The target is a ClpX C4-type zinc finger family protein from Erwinia.

Target sequence: MINSETKQWHCDFCKVSNREVARMIVARDGAAICNNCVAICMNTLIEEIQGEANLNCFSADSKQVKS

Starting nanobody, numbered sequentially along the chain: QVQLVESGGGLVQPGGSLRLSCAASGSISGVSDTGWYRQAPGKQRELVAHIDFRGDTYYADSVKGRFTISRDNAKNTVYLQMNSLKPEDTAVYYCNEDRGEPVGDLGVFRGGNESWGQGTQVTVSS

The two are predicted to dock like this:
Amino acid sequence: MINSETKQWHCDFCKVSNREVARMIVARDGAAICNNCVAICMNTLIEEIQGEANLNCFSADSKQVKS
Amino acid sequence: QVQLVESGGGLVQPGGSLRLSCAASGSISGVSDTGWYRQAPGKQRELVAHIDFRGDTYYADSVKGRFTISRDNAKNTVYLQMNSLKPEDTAVYYCNEDRGEPVGDLGVFRGGNESWGQGTQVTVSS
């Protein structure tokens, strides 16, 4: 979101200015997210997805029996 | 890598008009957010007007209704039309630009990619 006083873009997640991060991604409606928060969001989703995948692998492995 | 050159300043009587230009050159592909700032002797630099890459504009209360910011993308120039000038508008006017890259419908702005012009003097004398 653009700051009303400085007219710099601020990340809507961590509130840091675009001039203090490597990259700020800004949507046409004014929503903004910095590269650090994108990484956090990606890691959060990866862990959520891996948790589901591990449960599926655990279920498949539970049938391990031999003769 | 982006150079900004202001022009259009000068001496004008109260009630007069001036149009400032901020011309960008160098690595100027992409989009920009541009602001006009001013600094009077012994005072802090203040934001006067701003236009972002979407075309949304902002004006300080002290200039609202008198100043108009506009952009000509073909000329890579941002203008500040100053009407009904008052002695308190006397200052050095600077333009500042954050340049970004369009990626689809998004804009990507890099830290450390802002530029300042060297300034142009505006003097409103009675």

All structures here are models, and every binding outcome is a prediction drawn from a modeled interface rather than a measurement.

The F53L and Y58L design shows poorer predicted binding than the starting nanobody, which serves as the reference. Both edits lie in CDR2. The binder's Phe53 rests against the target's Trp9 and Val26, whereas the smaller leucine finds no lasting contact. Leu58 still meets the target's Lys7, as the tyrosine does. The binder's Asp52 and Arg54 also lose contacts, suggesting that the loop sits less snugly without these aromatic rings.

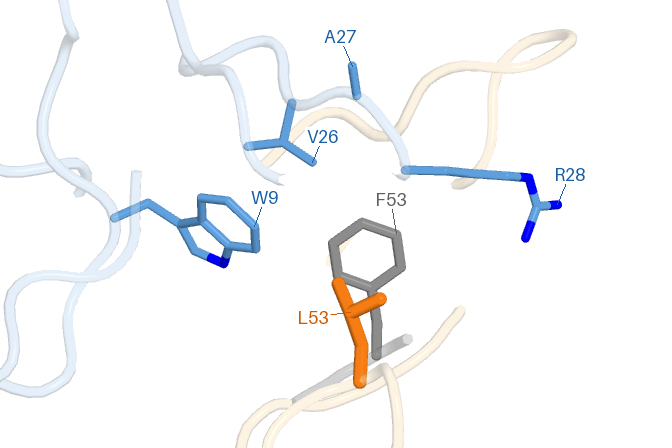
F53L beside the target's Trp9, Val26, Ala27 and Arg28, with the old side chain gray, the new one orange and target residues blue. In every panel, a dashed line is a polar contact in that particular model; a bond that most other predictions lack is treated as absent in the text.

After H50K and Y58Q, the binder is predicted to lose a great deal of affinity relative to the reference. The original CDR2 residues both lie against the target's Lys7. Lys50 keeps that contact and adds a hydrogen bond to its backbone, but brings a positive charge to an already positive residue. Gln58 leaves Lys7 and only grazes the target's Ile2 and Ser4, while the binder's Phe109 parts from Trp9. Repulsion, lost packing or both could be responsible.

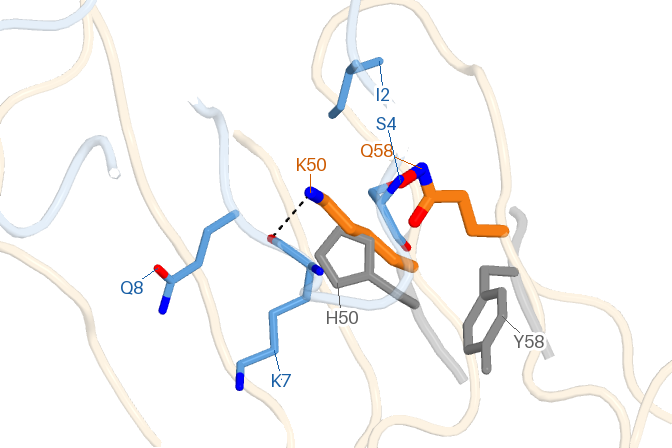
H50K and Y58Q with the target's Ile2, Ser4, Lys7 and Gln8.

Relative to the reference, D98E and G107P in CDR3 weaken the modeled association. Like the aspartate, Glu98 hydrogen-bonds to Asn18 and forms a salt bridge with Arg19 on the target's helix. Pro107 keeps the glycine's backbone hydrogen bond to the target's Val26. The losses come elsewhere, at the binder's Asp52, Arg54 and Asn96, so a longer acid or a stiffer backbone may shift how the binder sits.

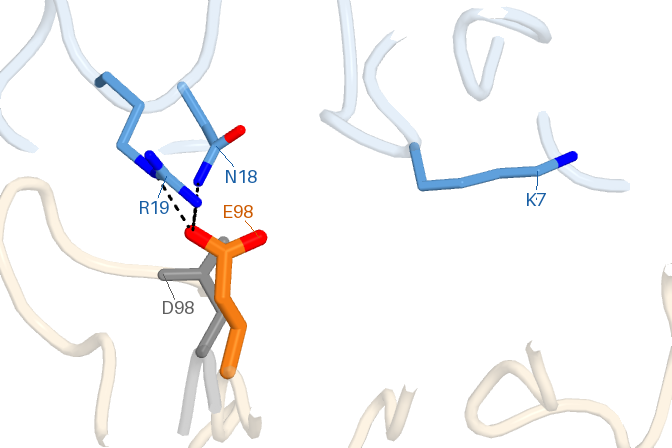
D98E with the target's Lys7, Asn18 and Arg19.

With N96D and L106V, predicted binding holds about steady. In CDR3, Asp96 turns the asparagine's hydrogen bond to the target's Arg19 into a salt bridge. Valine retains the leucine's contacts with Ile25 and Ala27 on a target strand and also reaches Val26. Both edits look chemically suitable, and the contacts do not explain the lack of a gain.

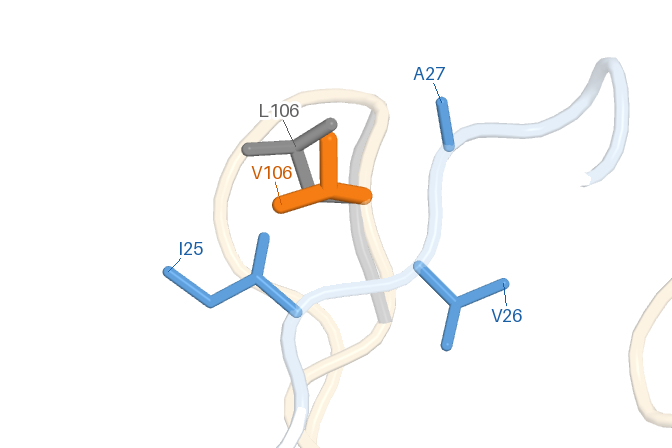
L106V with the target's Ile25, Val26 and Ala27.

Grafting R54E and Y58S onto the reference greatly loosens its predicted grip. In the reference, Arg54 of CDR2 lies along the target's Arg28 and hydrogen-bonds to its backbone, while Tyr58 covers Lys7. The edited binder cannot be placed reliably, so its contacts are unknown. Reversing one charge while removing a ring plausibly unsettles both ends of this CDR2 patch.

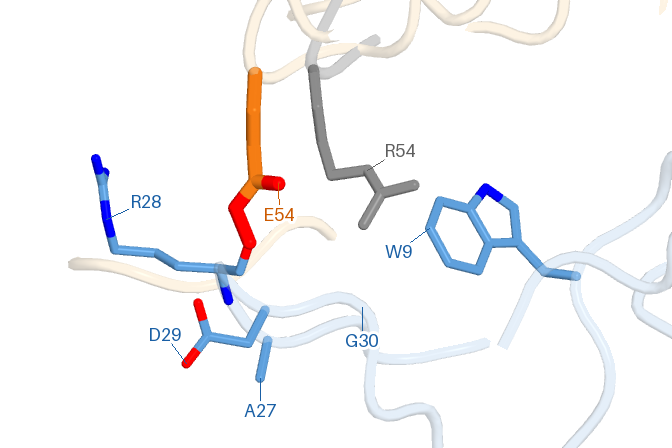
R54E with the target's Trp9, Ala27, Arg28, Asp29 and Gly30.

The F109Q design shows essentially unchanged predicted binding. Phe109 in CDR3 nestles against the target's Trp9 and Val26, and its backbone hydrogen-bonds to that of Met24. Glutamine gives up the packing, keeps the backbone bond and hydrogen-bonds to the target's Asn18, which the binder's Asp98 releases. The ring appears replaceable, perhaps because the backbone does much of the work here.

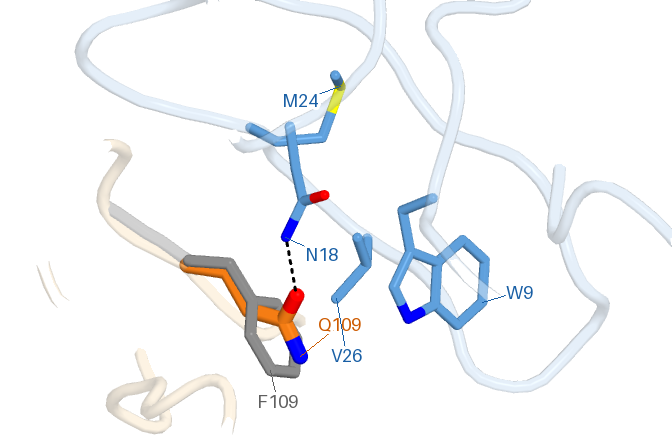
F109Q with the target's Trp9, Asn18, Met24 and Val26.

After H50Y and R54Y, the binder is expected to be roughly on a par with the reference in affinity. Tyr50 keeps the histidine's contact with the target's Lys7 and adds a hydrogen bond to its backbone. Tyr54 preserves the arginine's interactions with Arg28, spreads over Trp9 and Ala27, and bonds to the backbone of Val26. However, the binder's Phe53 loses Trp9 and Val26, and Asp52 loses Trp9. The new ring seems to take over its neighbors' role more than add to it.

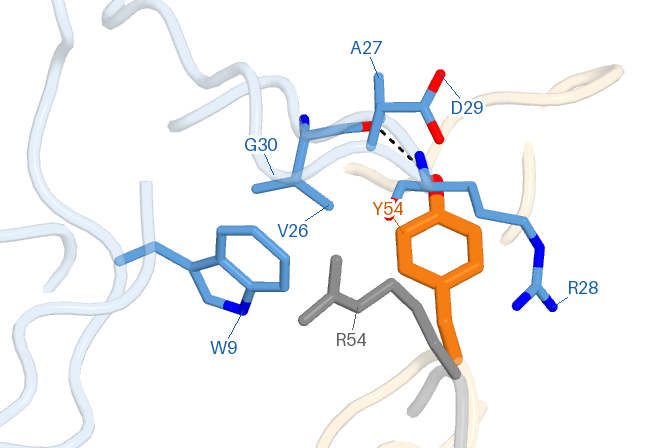
R54Y with the target's Trp9, Val26, Ala27, Arg28, Asp29 and Gly30.

Relative to the reference, Y58H and D98P weaken the predicted association. Histidine stays against the target's Lys7, as tyrosine does. Proline cannot reproduce the aspartate's hydrogen bond to Asn18 or salt bridge with Arg19, and merely brushes Asn18. The binder's Asn96 also lets go of Arg19, and Val108 of Arg23. Lost polar pairing with the target's helix is a likely cause, though His58 may contribute.

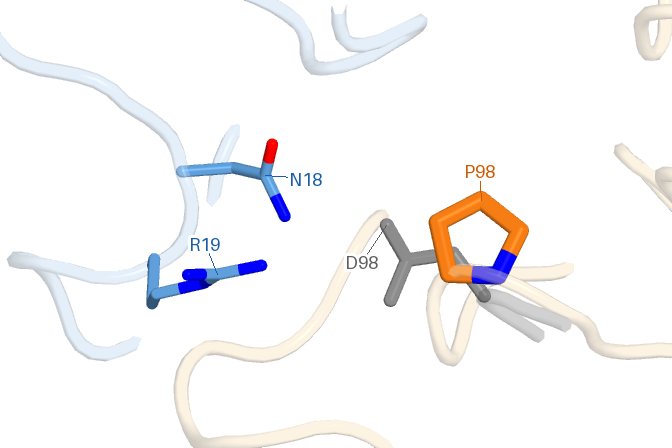
D98P with the target's Asn18 and Arg19.

With N96K and D98S, modeled binding weakens sharply. Lys96 replaces a hydrogen bond to the target's Arg19 with a nearby positive charge, and the short, neutral Ser98 holds neither Asn18 nor Arg19. The binder's Gly111 also loses its backbone bond to Val21, and CDR2 sheds contacts. Together the edits swap attraction to Arg19 for repulsion, which probably accounts for much of the drop.

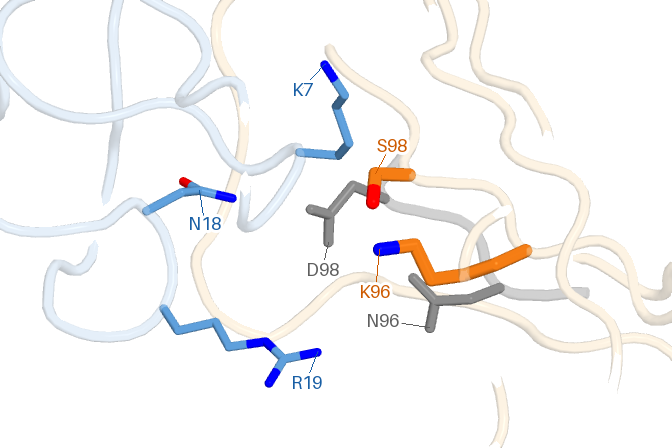
N96K and D98S with the target's Lys7, Asn18 and Arg19.

Grafting R54K and Y58Q onto the reference loosens its computed grip considerably. Lys54 remains alongside the target's Arg28 but lacks the arginine's hydrogen bond to its backbone. Gln58 this time stays against Lys7 and hydrogen-bonds to it. Keeping the positive charge at 54 is not enough in this pairing, although these modest contact changes do not fully explain so large a loss.

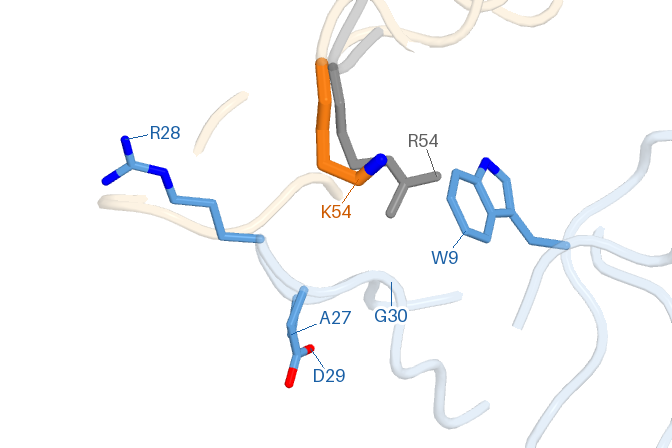
R54K with the target's Trp9, Ala27, Arg28, Asp29 and Gly30.

The D52Y and F53L design shows much poorer predicted binding. Asp52 in CDR2 touches the target's Trp9, but tyrosine turns toward Ile2 and Lys7, bonding to the latter's backbone, while the binder's His50 loses Lys7. Leu53 only skims Val26. Neither edited position now covers Trp9, and for a second time leucine fails to reproduce the packing of Phe53.

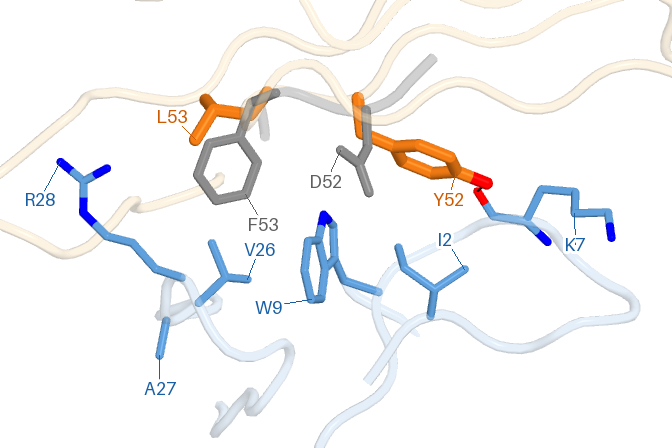
D52Y and F53L with the target's Ile2, Lys7, Trp9, Val26, Ala27 and Arg28.

After Y58D and L106F, the binder is predicted to gain affinity, and this design becomes the reference. Asp58 keeps the tyrosine's contact with the target's Lys7 and adds a salt bridge. Phe106 covers Val26 as well as the Ile25 and Ala27 that leucine reaches. Valine touches the same residues without a gain in its own pairing, so any benefit at 106 may come from the ring's broader surface. The credit cannot be divided between the edits.

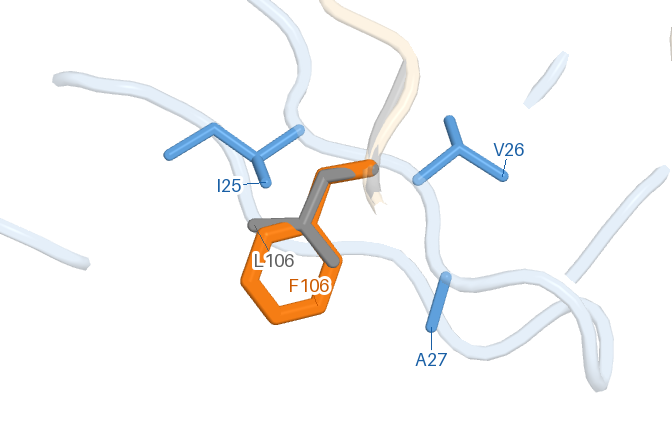
L106F with the target's Ile25, Val26 and Ala27.

Relative to the new reference, D33F and D58T greatly weaken the modeled association. Asp33 in CDR1 hydrogen-bonds to the target's Trp9, whereas phenylalanine can only lean on it, and the binder's Phe109 loses its own contact with that ring. Thr58 touches Lys7 but has no charge for a salt bridge. Nonpolar contact seems a poor substitute for these polar interactions.

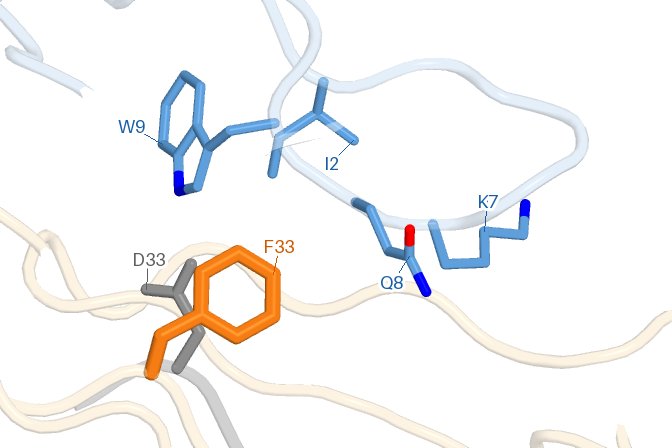
D33F with the target's Ile2, Lys7, Gln8 and Trp9.

With D98E alone, predicted binding stays about level. Glutamate preserves the hydrogen bond to the target's Asn18 and the salt bridge with Arg19, although the binder's Gly111 loses its backbone bonds to Val21 and Ala22. Either acid appears to serve. This casts suspicion on G107P, or the combination, for the earlier loss, though the reference has since changed.

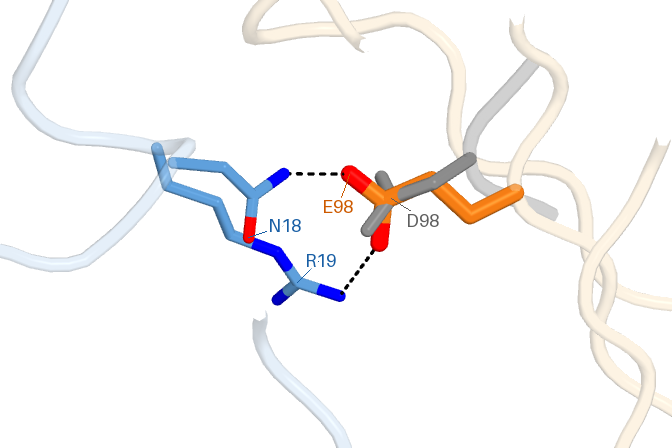
D98E with the target's Asn18 and Arg19.

Grafting G111P onto the reference improves its predicted grip, and the edit is carried forward. Gly111 in CDR3 makes backbone hydrogen bonds to Val21 and Ala22 in a target loop. Proline forgoes them and presses its ring against those residues and Arg19. Meanwhile the binder's Arg54 trades its bond to the Arg28 backbone for contact with Asp29 and Gly30. Added nonpolar contact, perhaps with a less flexible CDR3, seems to outweigh the lost bonds.

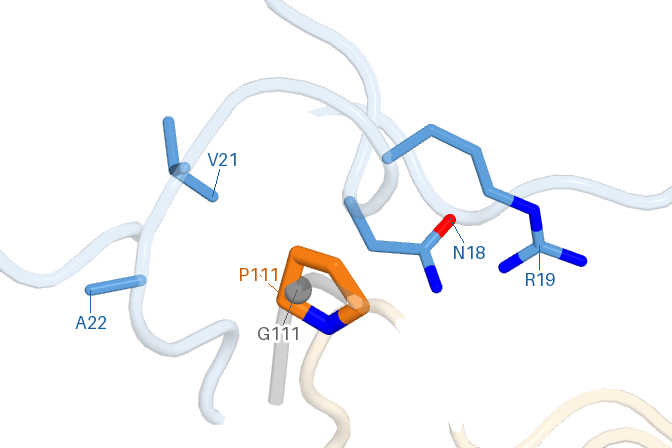
G111P with the target's Asn18, Arg19, Val21 and Ala22.

The D58I and P111R design shows poorer predicted binding than the proline-bearing reference. Ile58 lies against the target's Lys7 without the salt bridge. Arg111 keeps the proline's contacts and restores a backbone bond to Ala22, and the binder's Asp52 and Asn96 regain Trp9 and Arg19, respectively. These additions evidently do not compensate, and the cost may lie in the missing acid at 58 or in placing another arginine near Arg19.

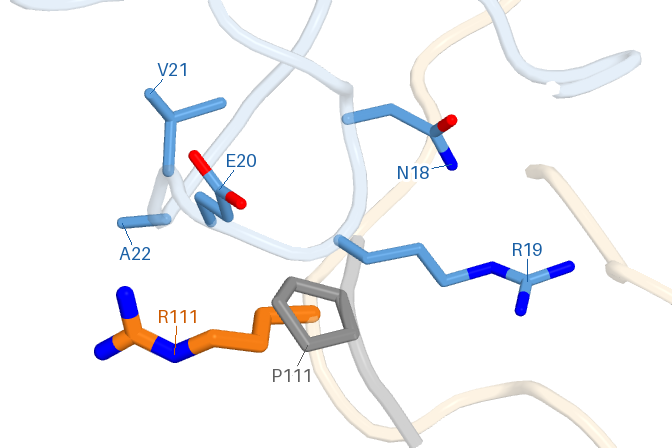
P111R with the target's Asn18, Arg19, Glu20, Val21 and Ala22.

After G100L and P111A, the binder is expected to gain affinity, making this design the reference. Gly100 in CDR3 has no lasting contact, and leucine only grazes the target's Val26. Ala111 gives up the proline's reach to Arg19 and Val21, but both touches Ala22 and bonds to its backbone. The binder's Arg54 returns from Asp29 to its bond with the Arg28 backbone. Alanine may usefully combine a small side chain with a free backbone amide, but its share cannot be separated from that of Leu100.

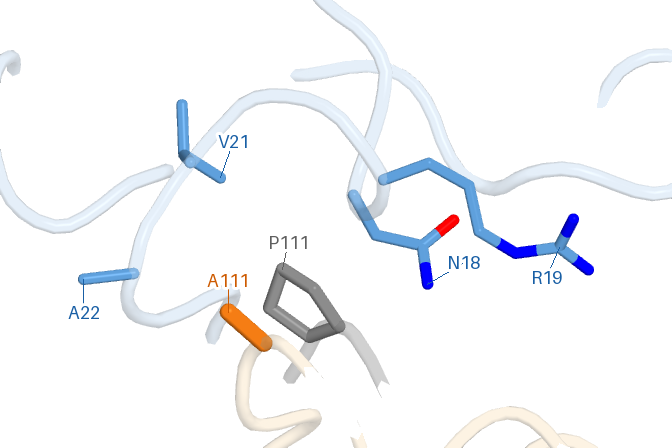
P111A with the target's Asn18, Arg19, Val21 and Ala22.

Relative to that reference, D33A and D58E severely weaken the predicted association. Alanine cannot hydrogen-bond to the target's Trp9 and makes no lasting contact. Glu58 keeps the salt bridge with Lys7 but no longer lies snugly against it. The binder's Phe53 loses Val26, and Arg54 loses packing with Trp9 and Arg28. Since the charge at 58 survives, Asp33 looks important for seating this region, though the longer acid may share the blame.

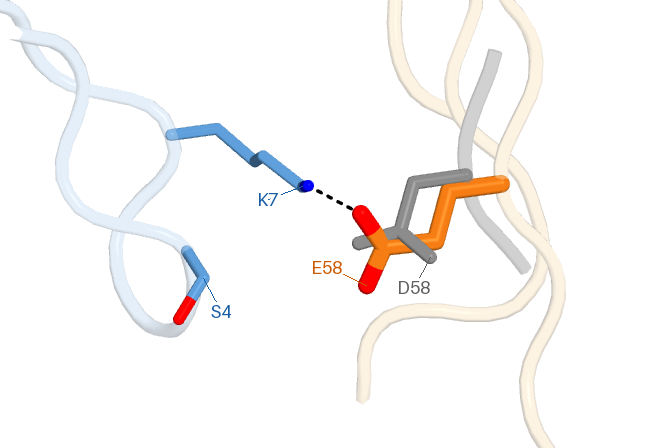
D58E with the target's Ser4 and Lys7.

With R110T, modeled binding is much the same, and the edit is not retained. Arg110 in CDR3 lies against the target's Arg23 despite their matching charges. Threonine keeps the contact and removes the charge, so any repulsion here appears minor or offset by the arginine's packing.

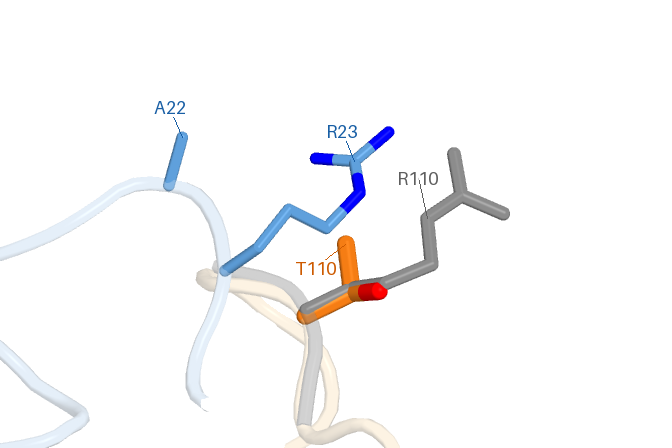
R110T with the target's Ala22 and Arg23.

The best design overall carries Y58D, G100L, L106F and G111A. It is predicted to bind far better than the starting nanobody, and its interface is modeled with confidence.

Final sequence: QVQLVESGGGLVQPGGSLRLSCAASGSISGVSDTGWYRQAPGKQRELVAHIDFRGDTDYADSVKGRFTISRDNAKNTVYLQMNSLKPEDTAVYYCNEDRLEPVGDFGVFRAGNESWGQGTQVTVSS

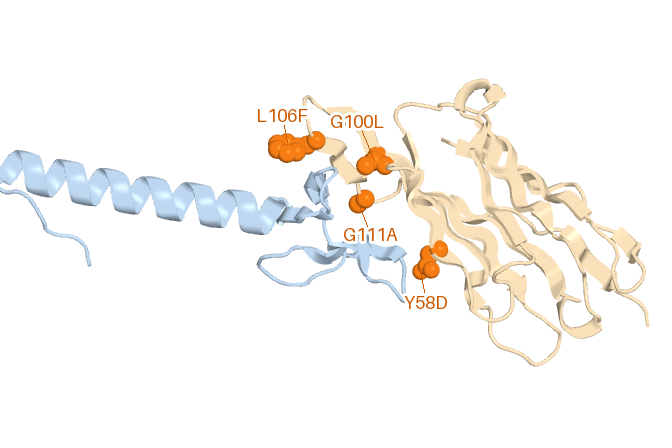
The final complex, with the target pale blue, the binder pale orange and side chains that differ from the start shown as orange spheres.

The predictions favor a binder that pairs acids with the target's Lys7 and Arg19 while covering Trp9 and the strand from Arg23 to Ala27. On the Lys7 and Trp9 side, they favor aspartate at binder position 58, a hydrogen-bond acceptor such as aspartate at 33, and an aromatic ring at 53. Position 54 fares best when it can both rest against Arg28 and bond to its backbone, as arginine and tyrosine do. At the target's helix, either acid suits binder position 98, and Glu114 supplies a further salt bridge to Arg19.

Along the strand, the models favor keeping the backbone bonds from binder positions 107 and 109, with a hydrophobic residue at 106, phenylalanine in the best design. Position 111 suits a compact side chain, proline or alanine, against the target's Ala22, while Leu100 accompanies a gain without a clear role. The side chains at 109 and 110 appear more forgiving.

The predictions argue against adding positive charge near Lys7 or Arg19, removing the acid at 33, 58 or 98, and shrinking Phe53 to leucine. These warnings rest on paired edits, so they are firmer for each region than for any single residue. A new contact is also worth checking against its neighbors, since it can displace an existing one and leave predicted binding no better.